# Nanobody substitutions against a phage gp6-like head-tail connector protein

A helical glutamate, flanked by nonpolar side chains and held by the backbone of a nanobody loop, marks this site on the phage gp6-like head-tail connector protein from Thermoactinomycetaceae. All structures and binding effects described here come from computation, not experiment.

Target sequence: MTVDEVKALLRISGTQHDSYLSVILPMAKEFVTTYCNREFKDDQGAESFPDGVKIAIAKICEFHMKQSGVQSETLARHSVTYSNEYPSEIKTILNNYRRPKFV

Starting nanobody (VHH): QVQLQESGGGLVQPGGSLRLSCAASGRTSDFIRMGWFRQAPGKGREFVASIFKGGLVTDYTDSVKGRFTISRDNAKNTMYLQMNNLKPEDTATYYCARSNKFTLSRSESVFDHWGQGTQVTVSS

A model of the two together, with the target as the first chain:
Amino acid sequence: MTVDEVKALLRISGTQHDSYLSVILPMAKEFVTTYCNREFKDDQGAESFPDGVKIAIAKICEFHMKQSGVQSETLARHSVTYSNEYPSEIKTILNNYRRPKFV
Amino acid sequence: QVQLQESGGGLVQPGGSLRLSCAASGRTSDFIRMGWFRQAPGKGREFVASIFKGGLVTDYTDSVKGRFTISRDNAKNTMYLQMNNLKPEDTATYYCARSNKFTLSRSESVFDHWGQGTQVTVSS
Repeated sequence: MTVDEVKALLRISGTQHDSYLSVILPMAKEFVTTYCNREFKDDQGAESFPDGVKIAIAKICEFHMKQSGVQSETLARHSVTYSNEYPSEIKTILNNYRRPKFV
Repeated sequence: QVQLQESGGGLVQPGGSLRLSCAASGRTSDFIRMGWFRQAPGKGREFVASIFKGGLVTDYTDSVKGRFTISRDNAKNTMYLQMNNLKPEDTATYYCARSNKFTLSRSESVFDHWGQGTQVTVSS
């Protein structure tokens, strides 16, 4: 999943958010991987997110874009600290993709 | 109880390589981020590298970029630091640490469990 795919899902044009999204998108992927307790990879080990997970990733990116009036790479590092603050809609989508944790 | 045990430290000549390991025990769901810090004599503990549980996000302090590679094996609950082209200024006690927080902060304060450290000495 790429920055351009996120922009397409959110209907964003232009490049003014690309630097910010370059930090936020990988962290959104880390969050969904951890939340779902699964590596979203195909049989060859390549990244393979289901469409529902891609929508959730895009919504996480949108959440961070709306939270701050400043969208810089430096500030993005501070804004990705609040996984419990994401809207319940995002978690509702992701719950369909969760795997059990065996400790 | 979360426990972290470093290994792989030693004495090496400049330009040499070492691989550090950090074996972790405890609930793996709590190991959202693992990292390496180092402390040279008379100095504060400084961030070296970190890796998130998914392996998709890594971070390195500038002085080690291109020389050190962090990796993680979640099945073994073990983190590694491959250190290549070692320099005398890399001489320090290296500590592994973990965080249960989803943050990119490099501050010690976001890491709540620490190993006892392993010595790396780079000397001719």

Numbering is sequential along each chain and follows no antibody scheme. The glutamate is target E30, which hydrogen-bonds to the backbone of binder G54, G55, L56 and V57 in CDR2. Binder F52, L56 and V57 pack along the same helix. In CDR3, F102 lies against target E30, F31 and T34, and L104 against target M27 and R77. In CDR1, R27 touches target V103.

Every substitution is in the binder. Each trial is compared with the working design, the best so far, which is initially the starting nanobody.

## F102Y and T103R

F102Y and T103R, both in CDR3, lower computed binding. The tyrosine keeps target F31 and T34 and gains packing and a backbone hydrogen bond with Y82, but leaves E30. The arginine rests on target T81, whereas threonine only grazed V80. Binder R27 also loses target V103, and these losses may outweigh the gains.

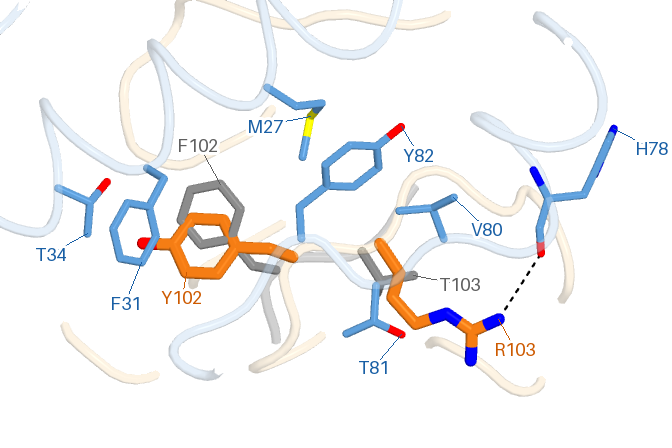
F102Y and T103R with target F31, T34, T81 and Y82; old side chains are gray, new ones orange and target residues blue. The close-ups each come from a single predicted structure, whose polar contacts are dashed; the text goes by what most predictions agree on, which may be fewer bonds.

## G54R and L104Y

With G54R in CDR2 and L104Y in CDR3, computed binding goes down. The arginine keeps the backbone bond to target E30, packs against E30 and T33, and forms a salt bridge with E39. The tyrosine retains target M27 and R77, adding packing on V23 and a hydrogen bond to its backbone. These gains do not explain the decline, although replacing glycine could strain the loop.

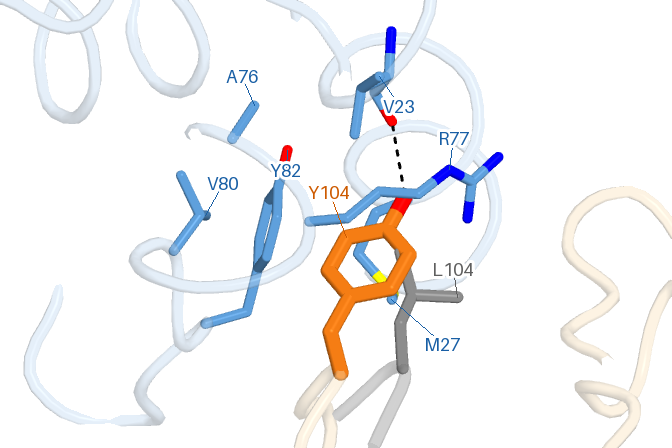
L104Y with target V23, M27 and R77.

## L56I and L104Y

Pairing L56I in CDR2 with L104Y raises computed binding. Isoleucine adds target P26 to leucine's contacts with K29 and E30. The tyrosine again reaches target V23, where its hydroxyl can bond as leucine cannot, and now touches Y82 too. Binder R27 loses target V103. The contrast with the previous trial suggests that G54R was costly or that L56I helps. Both substitutions enter the working design.

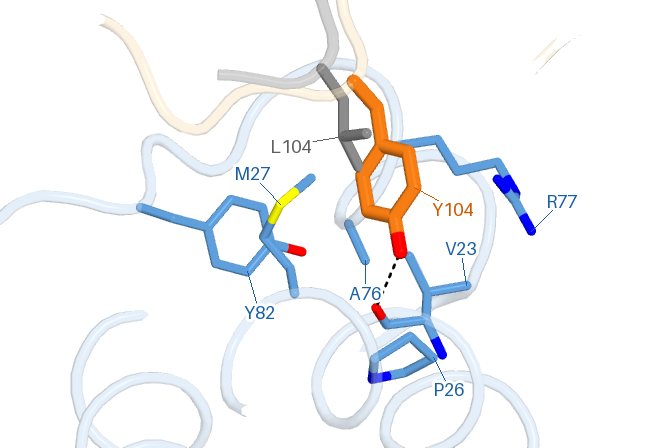
L104Y with target V23, M27, R77 and Y82.

## I56V and Y104N

Computed binding falls sharply with I56V and Y104N. Valine merely brushes target E30, giving up isoleucine's packing and backbone bond. Asparagine abandons the tyrosine's contacts and bonds to the backbone of target A76, R77, S79 and V80, while binder T103 and R106 gain contacts nearby. The new polar bonds apparently cannot replace the lost nonpolar surface.

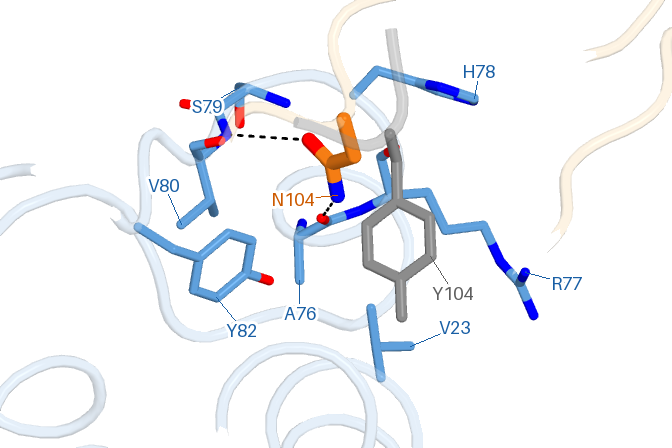
Y104N with target A76, R77, S79 and V80.

## F52L and F102Y

F52L in CDR2, together with F102Y, reduces computed binding. Leucine still touches target M27 and E30. The tyrosine preserves the phenylalanine's contacts, which in this working design include target M27 and Y82, and adds a hydrogen bond to T34. The contacts offer no clear cause, though both trials containing F102Y have gone down.

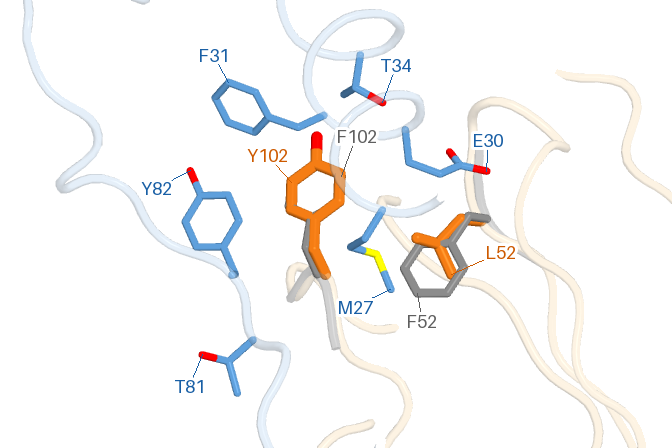
F102Y and F52L with target M27, E30, F31, T34 and Y82.

## F52V and F102L

F52V and F102L produce a large drop in computed binding. Valine keeps target E30 but misses M27. Leucine holds target M27, E30 and F31 but loses T34 and Y82, including the backbone bond. Although binder Y104 gains target V80, the smaller side chains probably cover the helix less well than the rings do.

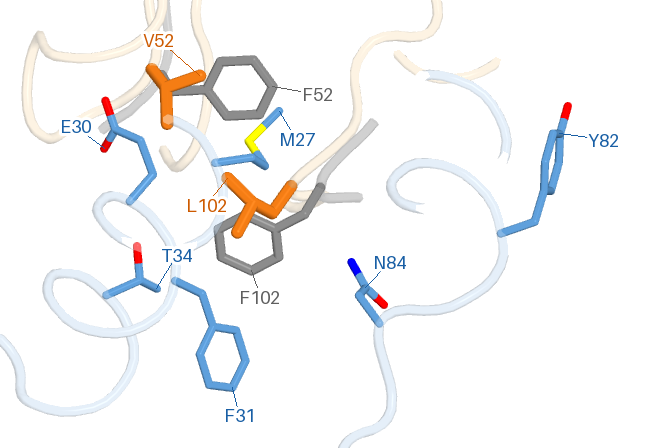
F102L and F52V with target M27, E30, F31, T34 and Y82.

## I32S and I56Y

Computed binding goes up with I32S in CDR1 and I56Y in CDR2. Position 32 only skims target T34, before and after. The tyrosine keeps isoleucine's contacts and extends to target loop residues E47 and F49, a reach that plausibly contributes to the gain. Elsewhere, binder S29 meets target K101, and binder K53 packs against target T33 and hydrogen-bonds to N37. Both substitutions are carried into the working design.

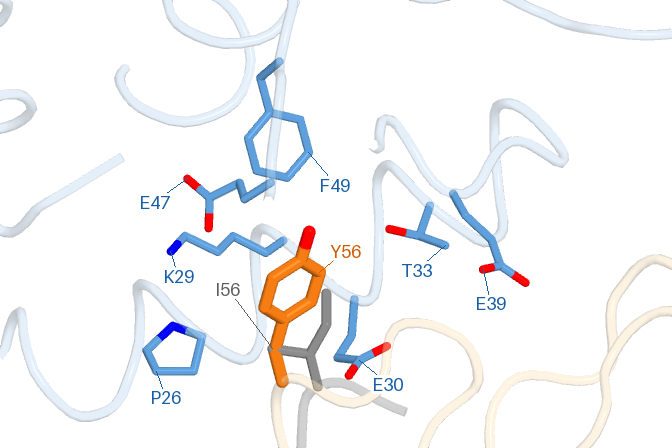
I56Y with target P26, K29, E30, E47 and F49.

## S32M and G55P

S32M in CDR1 and G55P in CDR2 send computed binding far down. The variant cannot be placed reliably on the target, so its contacts are unknown. Binder S32 was peripheral, but the G55 backbone bonded to target E30. Proline lacks an amide hydrogen and restricts the backbone, making it the likelier cause.

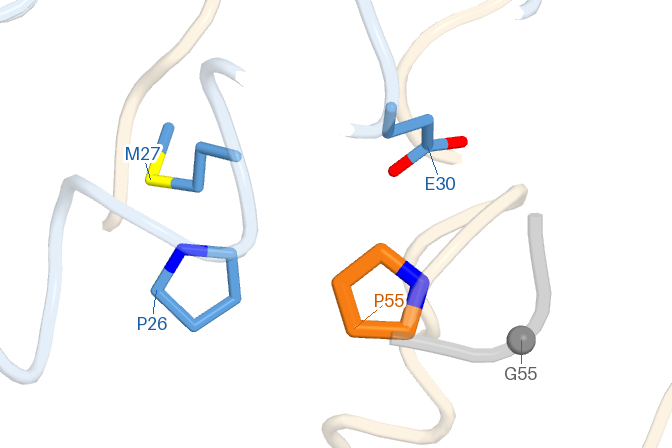
G55P with target P26, M27 and E30.

## G55S and Y56S

For G55S and Y56S, computed binding is much lower. S55 preserves the backbone bond to target E30. S56 loses its own bond and all the tyrosine's packing, leaving a faint contact with target K41, and binder F102 loses target S83. Removal of the ring is the most evident explanation.

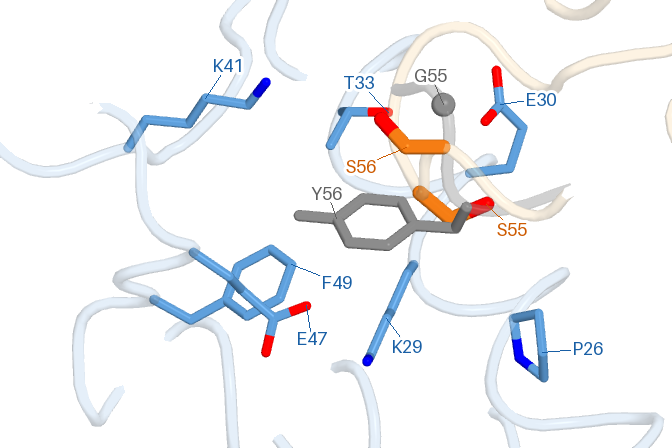
Y56S and G55S with target P26, K29, E30, K41, E47 and F49.

## T28R and K101V

T28R in CDR1 and K101V in CDR3 leave computed binding essentially unchanged. Neither original residue has a stable target contact, nor does the arginine, and valine only grazes target T81. Binder S32 gains target T34, while binder S29, K53 and F102 lose target K101, T33 and S83, respectively, suggesting that these edge contacts matter little. The working design is retained.

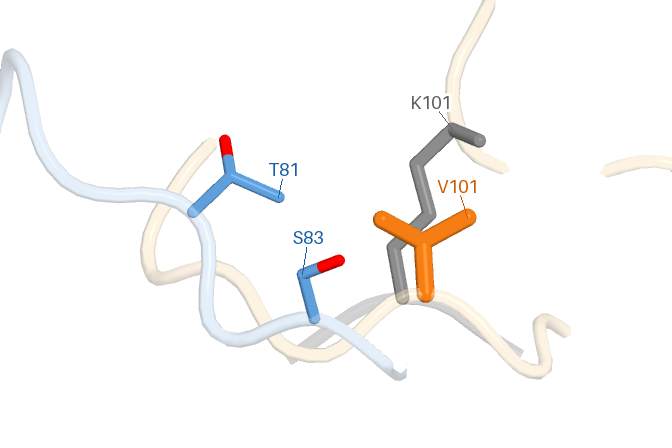
K101V with target T81 and S83.

## G55R and T103N

Computed binding declines with G55R and T103N. The arginine keeps the backbone bond to target E30 and forms a salt bridge with E39, but sits near the positively charged K41. Asparagine loses threonine's marginal contact with target M27. The pose shifts: binder F52 leaves target M27, and Y56 trades packing on target E47 for a hydrogen bond. Repulsion and displacement may offset the salt bridge.

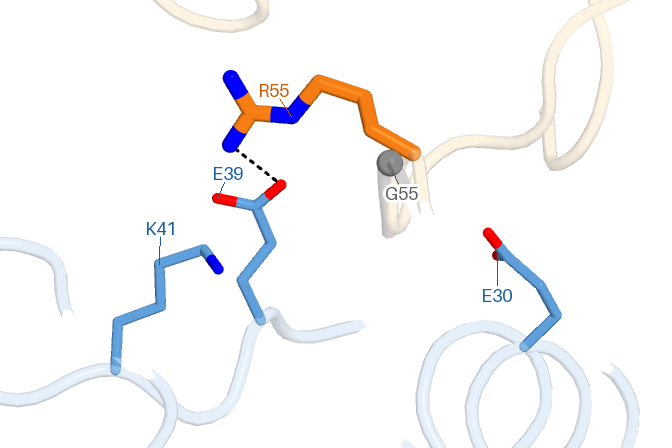
G55R with target E30, E39 and K41.

## K101S and F102M

K101S and F102M cut computed binding steeply. Binder position 101 has no stable contact in either form. Methionine keeps target E30 and T34 but loses M27, F31, Y82 and S83, and binder F52 and Y56 also shed contacts. A flexible chain seems a poor replacement for a flat ring among these aromatic neighbors.

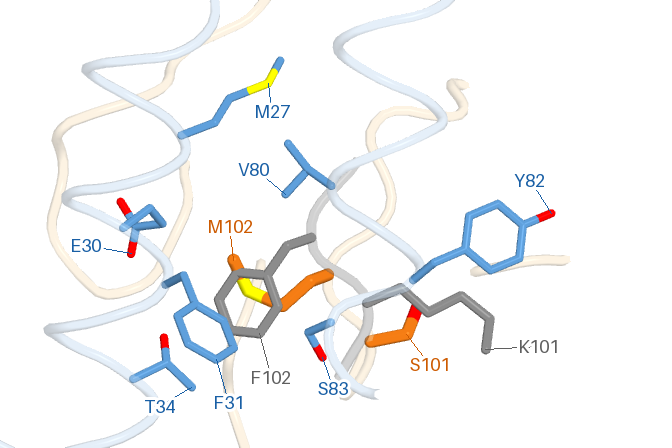
F102M and K101S with target M27, E30, F31, T34, Y82 and S83.

## F31L and F52V

With F31L in CDR1 and F52V in CDR2, computed binding goes down markedly. Leucine loses a slight contact with target T34, and valine again misses M27. Binder Y56 loses its backbone bond to target E30, and binder R106 approaches the like-charged target R77. The ring at 52 may brace CDR2 against the helix, though F31L could also contribute.

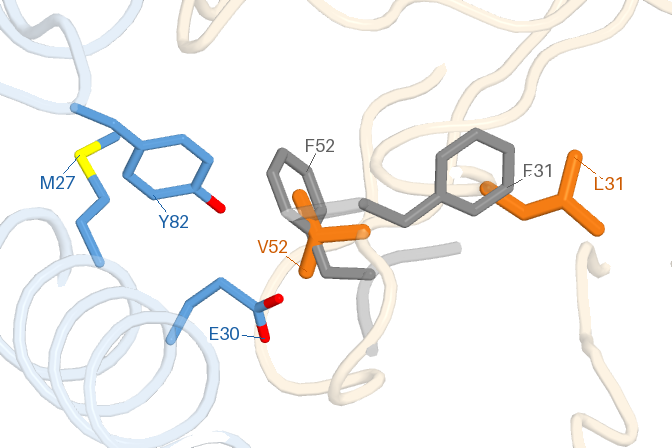
F52V and F31L with target M27, E30 and Y82.

## Y56L and Y104L

Restoring the starting leucines through Y56L and Y104L greatly lowers computed binding. L56 keeps target K29 and E30 but loses P26, E47 and F49. L104 touches only target M27, without the bond to V23. Binder S29 and K53 lose their contacts too. The result supports the value of the tyrosines as a pair.

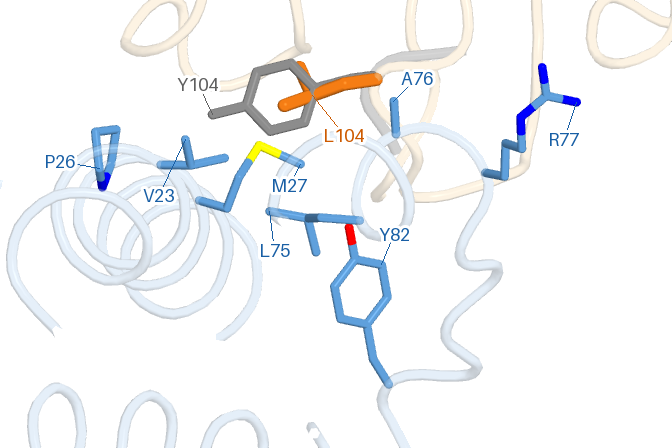
Y104L with target V23, M27, R77 and Y82.

## F52W and V57F

Computed binding drops substantially with F52W and V57F, both in CDR2. Tryptophan loses target M27, while phenylalanine keeps P26, M27 and the backbone bond to E30 but no longer packs against E30. The pose moves, with binder F102 leaving target M27 and Y104 bonding to that residue's backbone. The larger side chains may crowd the helix.

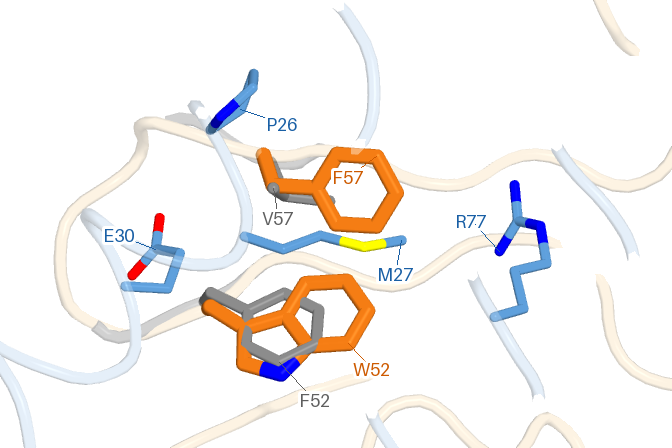
V57F and F52W with target P26, M27 and E30.

## K101H and Y104L

K101H and Y104L weaken computed binding. Histidine, like the lysine it replaces, makes no lasting contact. Leucine retains target M27, R77 and Y82 but loses the packing and hydrogen bond at V23, a plausible source of the decline. Binder Y56 also loses target E47, and F102 loses target T34.

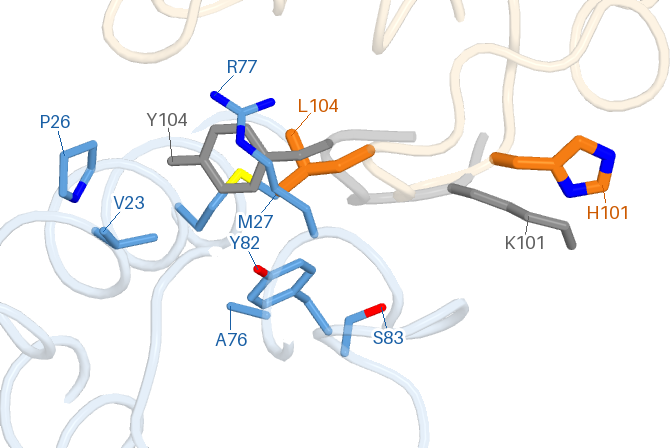
Y104L and K101H with target V23, M27, R77 and Y82.

## K53Y and Y104W

Under K53Y in CDR2 and Y104W in CDR3, computed binding goes far down. Y53 keeps target T33 and gains R38, E39 and a backbone bond to E30, but loses lysine's bond to N37. Tryptophan contacts target M27 and L75, leaving V23, R77 and Y82. Binder F52 loses target M27, and V57 its bond to E30. Added bulk appears to unsettle both loops.

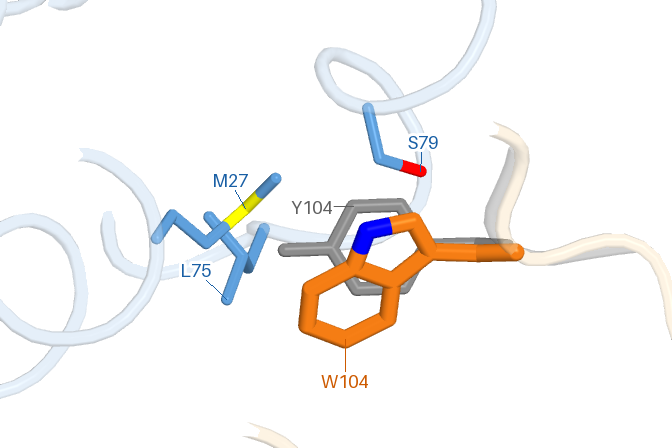
Y104W with target M27, L75 and S79, with the old binder laid onto the new pose.

## F52Y and F102S

F52Y and F102S bring a steep fall in computed binding. No dependable pose emerges, so new contacts cannot be assigned. Serine could hardly replace the ring that spanned target M27, F31, T34 and Y82, although the added hydroxyl at binder position 52 may also interfere.

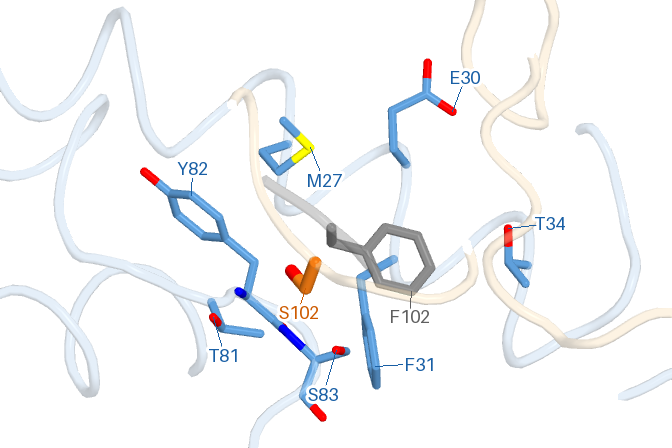
F102S with target M27, F31, T34 and Y82, with the variant laid onto the earlier design's pose.

## The resulting design

The best design overall carries I32S, L56Y and L104Y relative to the start. Its computed binding is far higher, and its interface is predicted with confidence.

Final sequence: QVQLQESGGGLVQPGGSLRLSCAASGRTSDFSRMGWFRQAPGKGREFVASIFKGGYVTDYTDSVKGRFTISRDNAKNTMYLQMNNLKPEDTATYYCARSNKFTYSRSESVFDHWGQGTQVTVSS

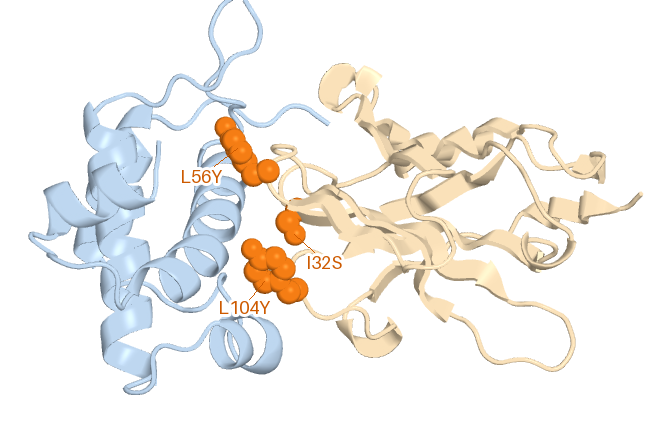
The whole final complex, with the target pale blue, the binder pale orange and side chains that differ from the start as orange spheres.

## What the predictions favor at this site

The predictions favor a CDR2 backbone that holds target E30 through binder positions 54 to 57, surrounded by aromatic packing. Tyrosine suits position 56, reaching from target P26 and K29 to E47 and F49. It also suits 104, lying against target M27, R77 and Y82 and bonding to the V23 backbone. Phenylalanine is preferred at 52, over target M27 and E30, and at 102, beside target F31, T34 and Y82. At the rim, binder K53 bonds to target N37 and framework N74 to target E39. Binder positions 28 and 101 appear more tolerant.

Because substitutions came in pairs, individual preferences remain inferences. The predictions argue against replacing the glycines at 54 and 55, shrinking the aromatic side chains, adding a hydroxyl at 102, or adding bulk at 52, 53, 57 or 104. An extra salt bridge or hydrogen bond is not enough to raise computed binding here, and the favored designs preserve the packing around target M27 and E30.